# Reading a minibinder's interface with a sponge death domain protein

The target is a death domain-containing protein from the sponge Amphimedon queenslandica.

Target sequence: MAQIFEDVCSKVLCIEDLNFVYDKVKLRIAARWKDFANSLYIRPATIDIIEANCGSSCESCLRKVLEHWLKKDYNYEFFGSPCWRRVCVAVKGGGGDPALAEDIAREHPLSASIGGESTKGKFYGEIMMCN

Starting design: QQQQQQLEEQFERQQREFNQMDEEEQKRQKQQYAENRKQLSEEERRKVKEMARVLLGEPTEASLMVFQKLYLRQRERRRRQQQ

Here is the predicted structure of the unmutated complex.
């Protein structure tokens, strides 16, 4: 099968990651925020509400999409939890930007597990601060 | 590679189409998926799951539903050709 970004980090993202994700995608993806949201499997009713509330600003809509996504306000048990791998899939798909998806993939490789230095290394499994 | 890219696009399209359905239609699709799964043999269930894992990597319930639909479509096509 075509590569689905299987070598991209699949650790669950949380709302504290919002600014990192938003800043990475906003310049290239905001104009296609609805298609991007659908590729993240945000419910159509949620997309409609976001558009009604802030549809004059694509960037505001995109930020709201990511807020719902990172809070798991979608059927995440069926479609999968938020992670950078999913960002890559959605950027390539509804976002329409395969080049950006590849850039993100290189920046977030599958769990580089070997912190070499630092910190208790990879102890962050119990902390809500992903990455 | 061209063939693999077309399959990926098909999978993503079908998942997006499912997501765009209203909740009642989604429930009907999930129920159909569950009923169809019961009609698969144990060997077929294992085969579908393993093929999905090889082809999709880390399958979700959504991707398995799409893959099973494609598998059943192929199986029905073979049955018609053998008649």
């Amino acid at each position: 099968m075509a590569q689905i970004f299987e070598d991209v980090c699949s650790k669950v993202l949380c709302i504290e990651d919002l600014n990192f994700v938003y800043d990475k995608v906003k310049l290239r993806i905001a104009a296609r925020w609805k298609d991007f949201a659908n590729s993240l499997y945000i419910r159509p009713a949620t997309i409609d509400i976001i558009e009604a509330n802030c549809g004059s600003s694509c960037e505001s809509c995109l930020r709201k999409v990511l807020e719902h996504w990172l809070k798991k306000d979608y059927n995440y048990e069926f479609f999968g939890s938020p992670c950078w791998r999913r960002v890559c899939v959605a950027v390539k798909g509804g976002g329409g930007d395969p080049a950006l998806a590849e850039d993100i993939a290189r920046e977030h490789p599958l769990s580089a597990s070997i912190g070499g230095e630092s910190t208790k290394g990879k102890f962050y499994g119990e902390i809500m601060m992903c990455n | 590679q061209q063939q693999q890219q077309q399959l990926e696009e098909q999978f993503e399209r079908q998942q997006r189409e499912f997501n765009q359905m209203d909740e009642e239609e989604q429930k009907r699709q999930k129920q159909q998926y569950a009923e169809n799964r019961k009609q698969l043999s144990e060997e077929e269930r294992r085969k579908v799951k393993e093929m999905a894992r090889v082809l999709l990597g880390e399958p979700t319930e959504a991707s398995l539903m799409v893959f099973q639909k494609l598998y059943l479509r192929q199986r029905e096509r073979r049955r018609r050709q053998q008649q």

Every structure and outcome here is a model's prediction, and none comes from an experiment.

The starting design is a helical minibinder of 83 residues. Along its first helix, E12 and Q15 hydrogen-bond to target Y41, R16 rests against target S39, and N19 hydrogen-bonds to target N38 and the backbone of I42. Binder F18, K30, T60, E61, A62 and M65 gather around the target's aromatic pair, F78 and F79. Each variant is made from the running best and compared with it.

## Helix 1 and the surroundings of target F78

Problem: Binder E8 touches target A2, while binder E61 and A62 make backbone hydrogen bonds with target F78. What does E8->L + E61->M + A62->E do?

Solution: It is predicted to be very harmful, leaving no reliable pose. A charged glutamate may fit poorly against the aromatic pair, but the mutations cannot be judged separately.

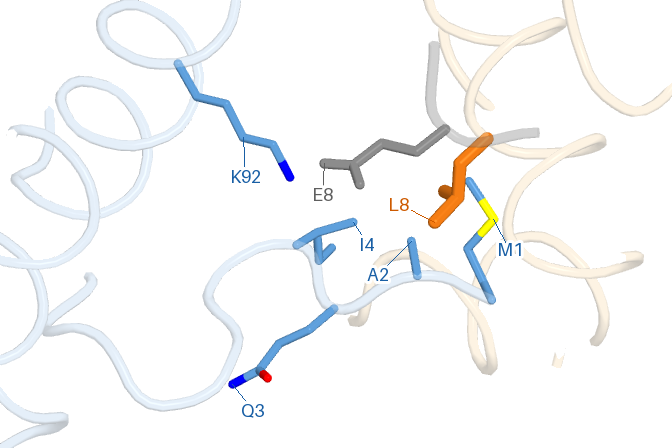
E8->L, with the variant laid onto the earlier pose near target M1, A2, Q3 and I4, showing the old side chain in gray, the new in orange and the target's residues in blue. Dashes in these pictures mark polar contacts in a single prediction; some don't hold up in repeat predictions, and the text doesn't count them.

Problem: Binder R16 lies against target S39. What happens when R16->A removes most of that side chain?

Solution: The mutation is predicted to be harmless, and the starting design stays the running best. A16 only grazes target Y41, while contacts appear elsewhere with target E126 and I127. The arginine seems to contribute little on balance.

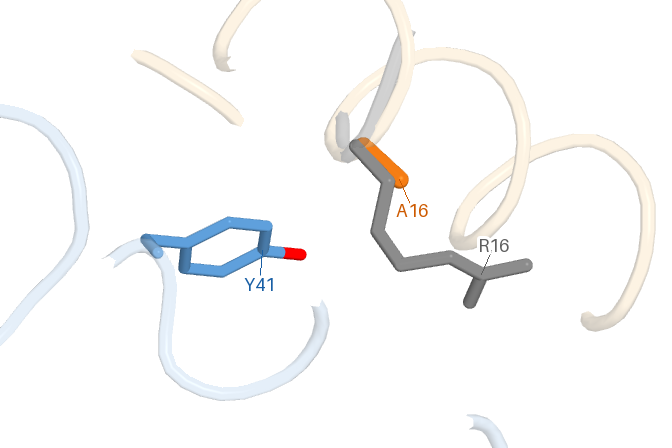
R16->A beside target Y41, with the old binder laid onto the new pose.

Problem: Binder L55, in helix 3, has no steady contact with the target. How does L55->H fare?

Solution: It is computed to be unfavorable, and the pose becomes uncertain. Contacts do not explain this; the more polar histidine may disturb the binder's own packing.

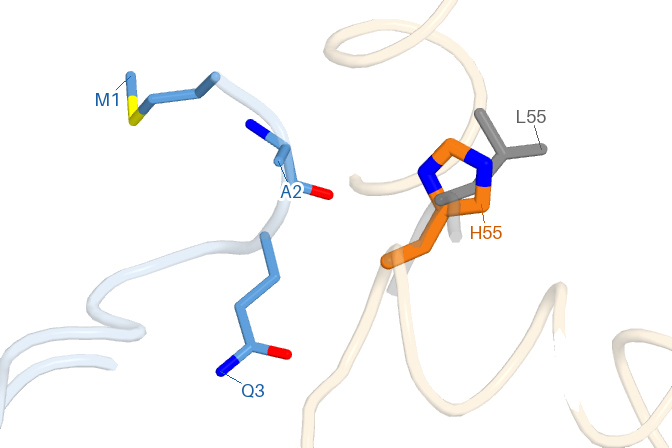
L55->H near target M1, A2 and Q3.

Problem: Binder A62 sits against target F78 and F79. What does the longer side chain of A62->M bring?

Solution: The mutation is predicted to be very harmful, and the model cannot place the binder with confidence. A backbone hydrogen bond requires close approach, so there is probably little room for more than a methyl group.

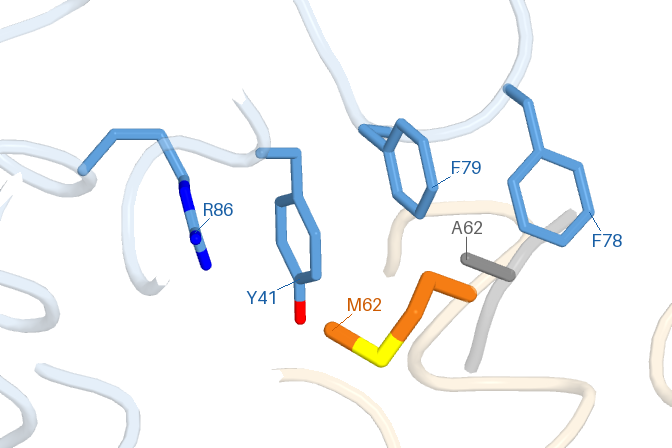
A62->M among target Y41, F78, F79 and R86.

Problem: Binder N19 hydrogen-bonds to target N38 and I42, and binder L56 brushes target I4. What follows from N19->Y + L56->F?

Solution: The pair is computed to be strongly unfavorable, with no dependable pose. Tyrosine probably cannot reproduce the short amide's hydrogen bonds, though the added bulk at 56 could also be responsible.

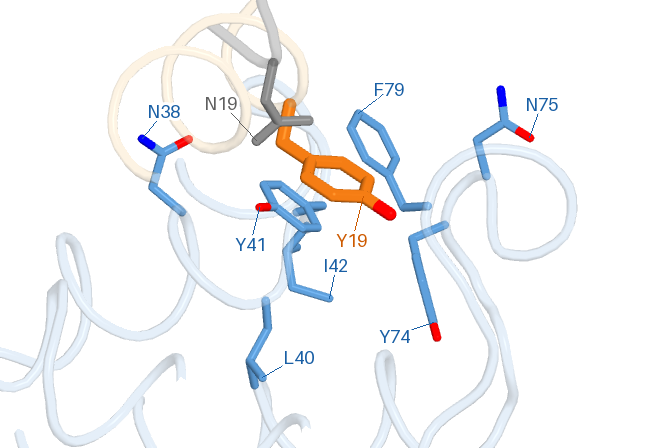
N19->Y near target N38, Y41, I42 and F79, with the variant laid onto the earlier pose.

Problem: Binder E61 opens helix 4, touching target F78 and hydrogen-bonding to its backbone. What does E61->P do?

Solution: It is predicted to be helpful and becomes the running best. P61 loses the hydrogen bond but lies against target E77 and F78. Proline suits the first turn of a helix, and it removes a negative charge near target E77; either may help. Binder E50, L70 and R77 also gain contacts with target F123, I127 and M129, respectively.

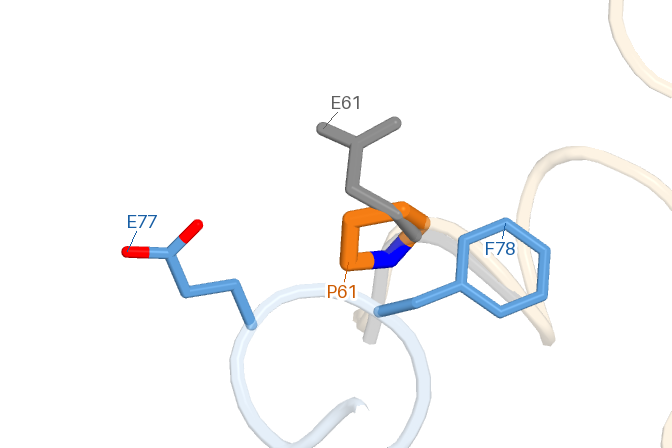
E61->P beside target E77 and F78, with the old binder laid onto the new pose.

## The binder's N-terminus and the target's chain ends

Problem: Binder Q4 now touches target Y124, Q5 has no steady partner, and F18 meets target F78 and F79. How does Q4->M + Q5->Y + F18->W fare?

Solution: The variant is computed to be strongly unfavorable and yields no trustworthy pose. Tryptophan may be too large beside the aromatic pair, although nothing isolates its effect.

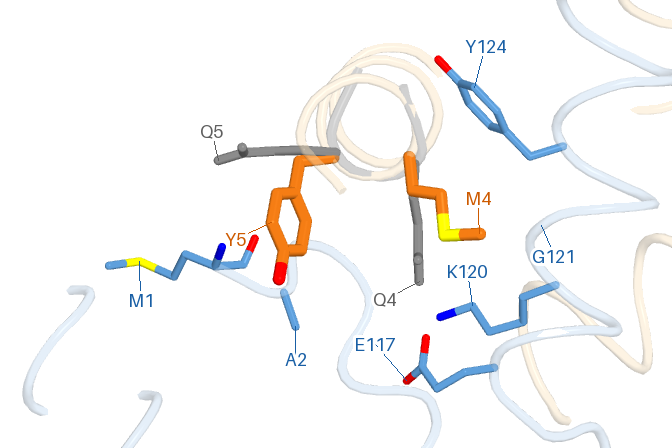
Q4->M and Q5->Y near target M1, A2, K120 and Y124.

Problem: Binder E8 rests on target I4, and binder Q15 on target Y41. What comes of E8->L + Q15->Y?

Solution: This is predicted to be very harmful, with the binder's placement in doubt. A second ring might crowd target Y41. However, E8->L has now appeared in two variants that lose the pose, so it is also a suspect.

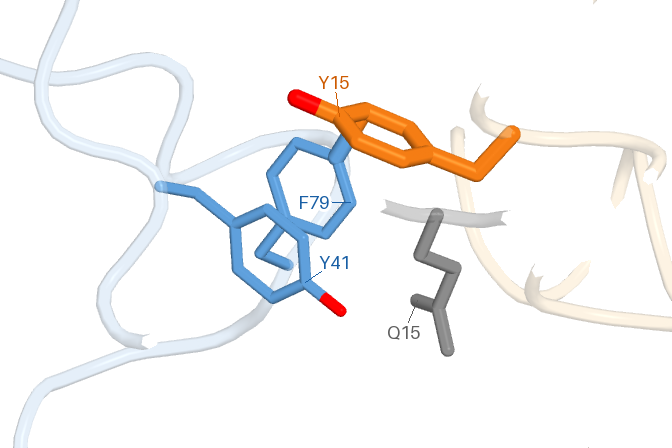
Q15->Y beside target Y41 and F79.

Problem: Binder Q4 touches target Y124, and binder L55 now lies against target K120, F123 and Y124. What if Q4->N + L55->V shortens both?

Solution: The result is computed to be unfavorable, and the pose shifts. N4 meets target M1, V55 only skims target A2, Q3 and I4, and binder E12 loses a salt bridge to target R86. The shorter side chains may no longer reach the patch around target Y124.

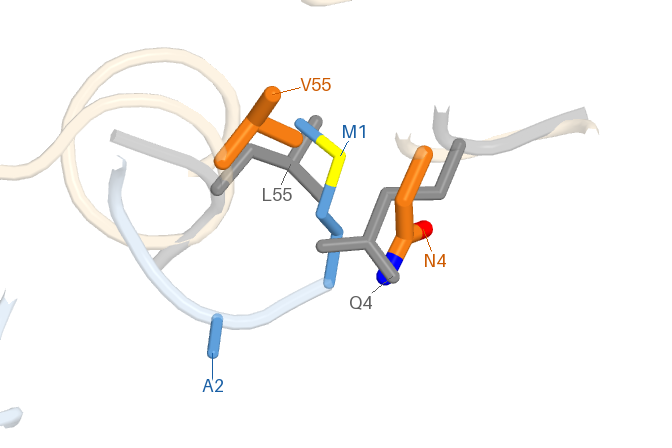
L55->V and Q4->N near target M1 and A2, with the old binder laid onto the new pose.

Problem: Binder Q3 grazes target M128 and C130, binder E50 touches target F123, and binder F67 touches target I127. What does Q3->P + E50->A + F67->I do?

Solution: The combination is predicted to be helpful, and all three mutations join the running best. P3 meets target Y124, while A50 and I67 keep their predecessors' partners. Binder E58 gains a salt bridge to target R85, though binder E12 loses its hold on target Y41 and R86. Compact nonpolar side chains may suit this hydrophobic stretch, but no single mutation can take the credit.

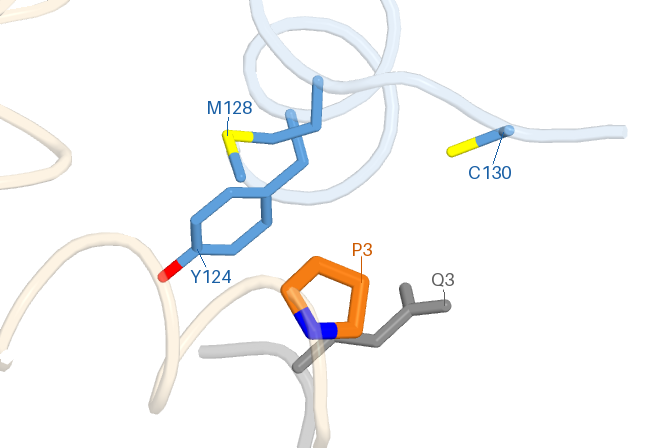
Q3->P near target Y124, M128 and C130.

Problem: Binder L70 lies against target I127. What happens with the polar replacement L70->Q?

Solution: It is predicted to be harmless but is not kept. Q70 still touches target I127 and adds a hydrogen bond to its backbone, while binder E58 loses its salt bridge. Gains and losses apparently cancel.

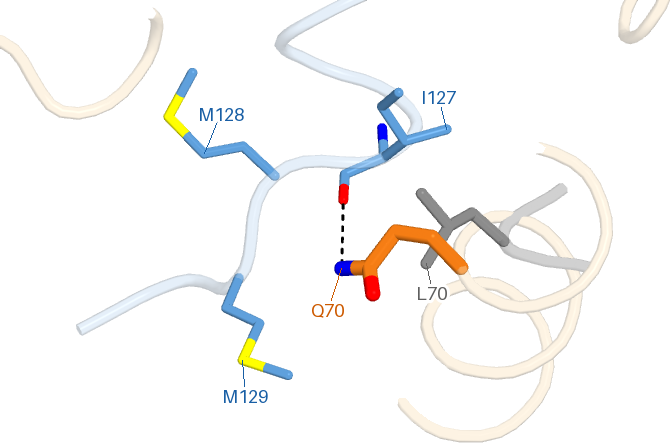
L70->Q beside target I127, M128 and M129.

## The aromatic pair and its periphery

Problem: Binder F18 presses against target F78 and F79. How does F18->L, nonpolar but without a ring, compare?

Solution: It is computed to be unfavorable. L18 touches both residues still, but binder Q15 loses contact with target F79. A flat ring probably fits this aromatic cluster more fully than leucine does.

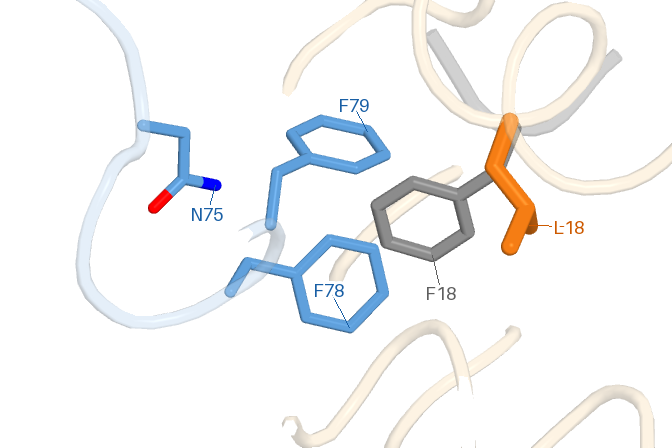
F18->L beside target N75, F78 and F79.

Problem: Binder A62 still meets target F78 and F79 and hydrogen-bonds to the F78 backbone. What about the branched side chain of A62->I?

Solution: This is predicted to be very harmful, and no convincing pose remains. Methionine and isoleucine differ in shape yet fare alike, which points to size as the obstacle.

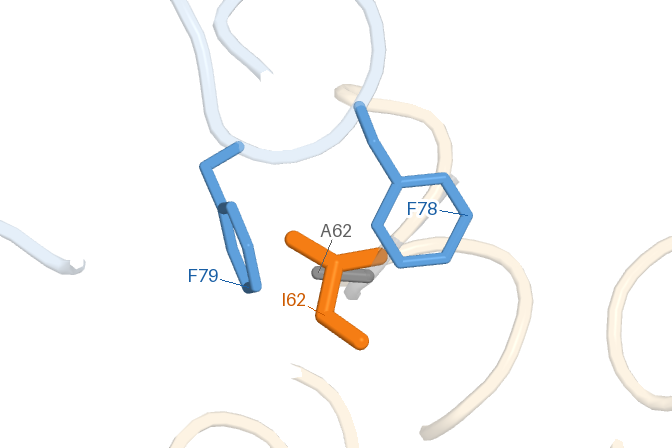
A62->I beside target F78 and F79.

Problem: Binder K30, in helix 2, touches target F78, and binder A50 touches target F123. What does K30->F + A50->Y offer?

Solution: The pair is computed to be unfavorable. F30 has no steady target contact, while Y50 stays against target F123. Lysine's flexible chain may reach F78 where a rigid ring cannot, though tyrosine may share the blame.

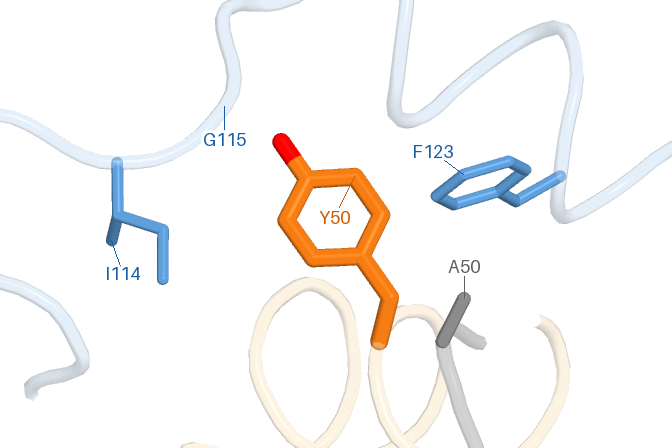
A50->Y near target I114, G115 and F123.

Problem: Binder R78, late in helix 4, brushes target E126. What does removing its charge with R78->M do?

Solution: The mutation is predicted to be harmless, and the running best is unchanged. M78 has no steady partner, and binder E12 regains its bonds to target Y41 and R86. The arginine's glancing contact appears dispensable.

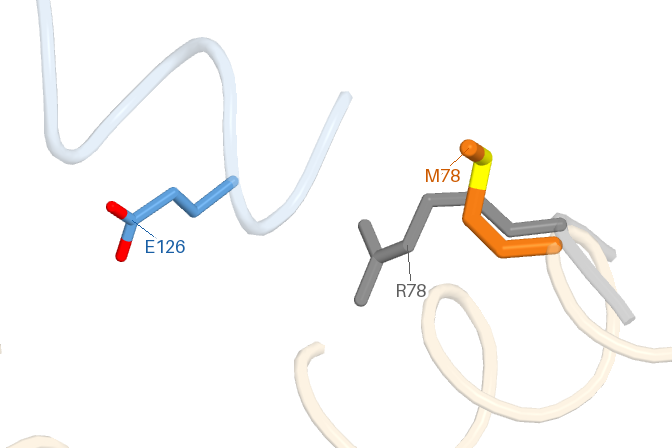
R78->M near target E126.

Problem: Binder L56 skims target I4 and R85, and binder P61 rests on target E77 and F78. How does L56->E + P61->L fare?

Solution: It is computed to be strongly unfavorable, leaving the pose unresolved. Glutamate could disrupt nonpolar packing in helix 3, or leucine could spoil the start of helix 4; this variant cannot tell them apart.

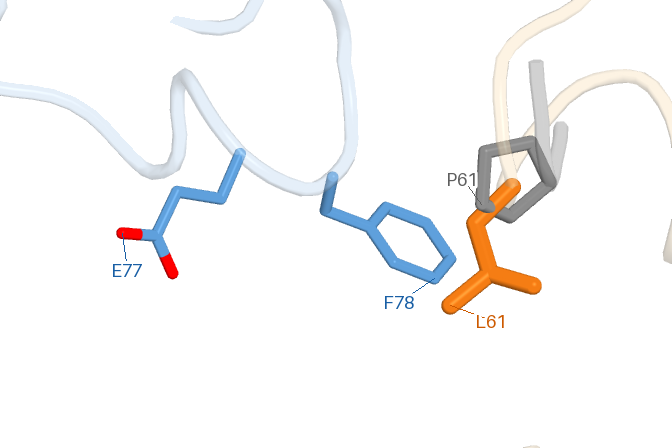
P61->L beside target E77 and F78.

## From helix 1 to helix 4

Problem: Binder F11 has no steady target contact, and binder R16 now only grazes target Y41. What does F11->L + R16->I do?

Solution: The pair is predicted to be very helpful and enters the running best. I16 nestles against target N38, S39 and Y41, while L11 makes no steady contact. Binder E12 recovers its hydrogen bond to target Y41 and its salt bridge to R86, although contacts with target K120 and Y124 are lost. Isoleucine may fill a space that alanine and arginine leave open, but L11 could contribute indirectly.

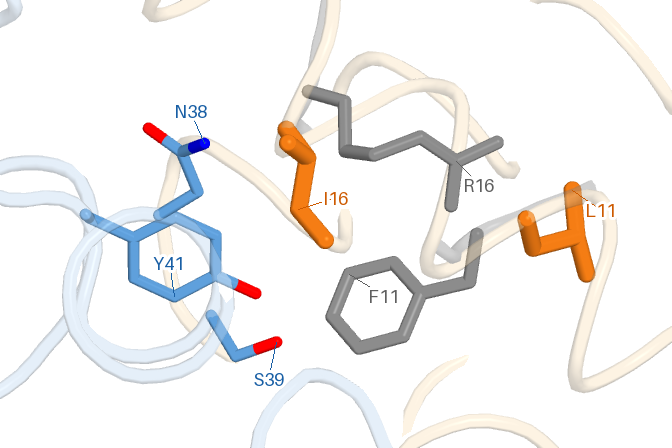
R16->I and F11->L, with target N38, S39 and Y41 drawn.

Problem: Binder D22 lies in the loop after helix 1, without a steady target contact. What does D22->S change?

Solution: It is predicted to be harmless and is not carried forward. S22 likewise has no steady partner, so either small polar residue seems to serve.

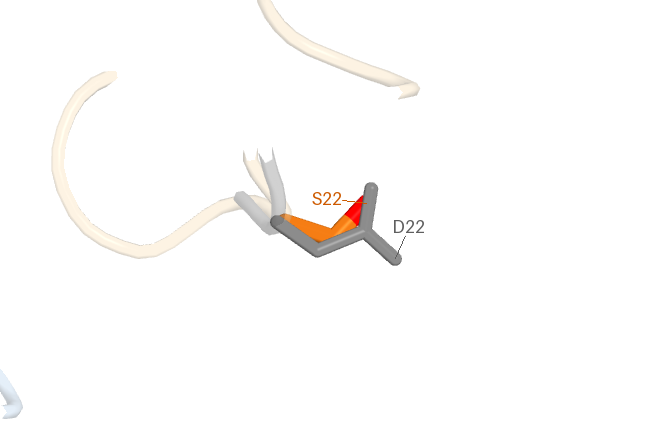
D22->S, with no target residue close enough to be drawn.

Problem: Binder P61 and M65 both lie against target F78. What comes of P61->I + M65->I?

Solution: The variant is computed to be strongly unfavorable, with no credible pose. Isoleucine branches close to the backbone and may crowd target F78 from either position. Both variants that replace P61 fare badly, but each carries another mutation.

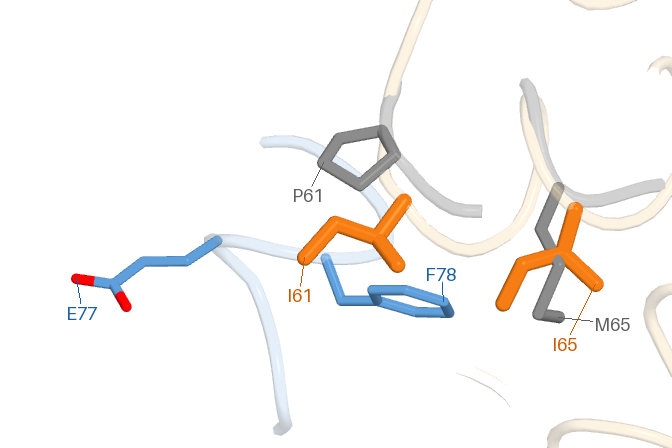
P61->I and M65->I beside target E77 and F78, with the variant laid onto the earlier pose.

## What the target asks of a binder

The best design carries Q3->P + F11->L + R16->I + E50->A + E61->P + F67->I. It is computed to be far more favorable than the start, and its interface is predicted with confidence.

Final design: QQPQQQLEEQLERQQIEFNQMDEEEQKRQKQQYAENRKQLSEEERRKVKAMARVLLGEPTPASLMVIQKLYLRQRERRRRQQQ

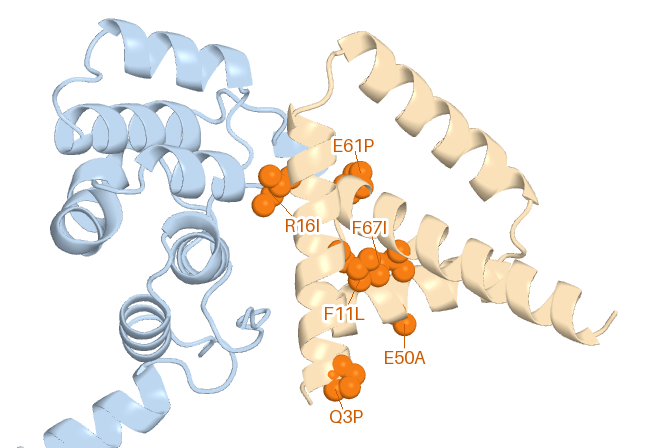
The whole final complex, with the target in pale blue, the binder in pale orange and the side chains that differ from the start as orange spheres.

The predictions favor a close fit around target F78 and F79. On the binder, that means phenylalanine at 18, proline at 61 and a small alanine at 62, whose backbone hydrogen-bonds to target F78. Binder K30, T60 and M65 complete this patch.

Around target Y41, they favor a mix of packing and polar bonds. Binder I16, introduced together with L11, covers target N38, S39 and Y41, and binder Q15 also rests on Y41. Binder N19 hydrogen-bonds to the backbone of target Y41 and I42, while binder E12 links target Y41 and R86. Contacts with the target's C-terminal stretch come and go, and seem a less dependable foundation.

The predictions argue most clearly against enlarging binder A62, and also against leucine at 18 or histidine at 55. New aromatic rings at binder positions 15, 19 and 30 deserve caution, though they appear only alongside other mutations. Binder positions 22, 70 and 78 tolerate the replacements tried, with no predicted gain.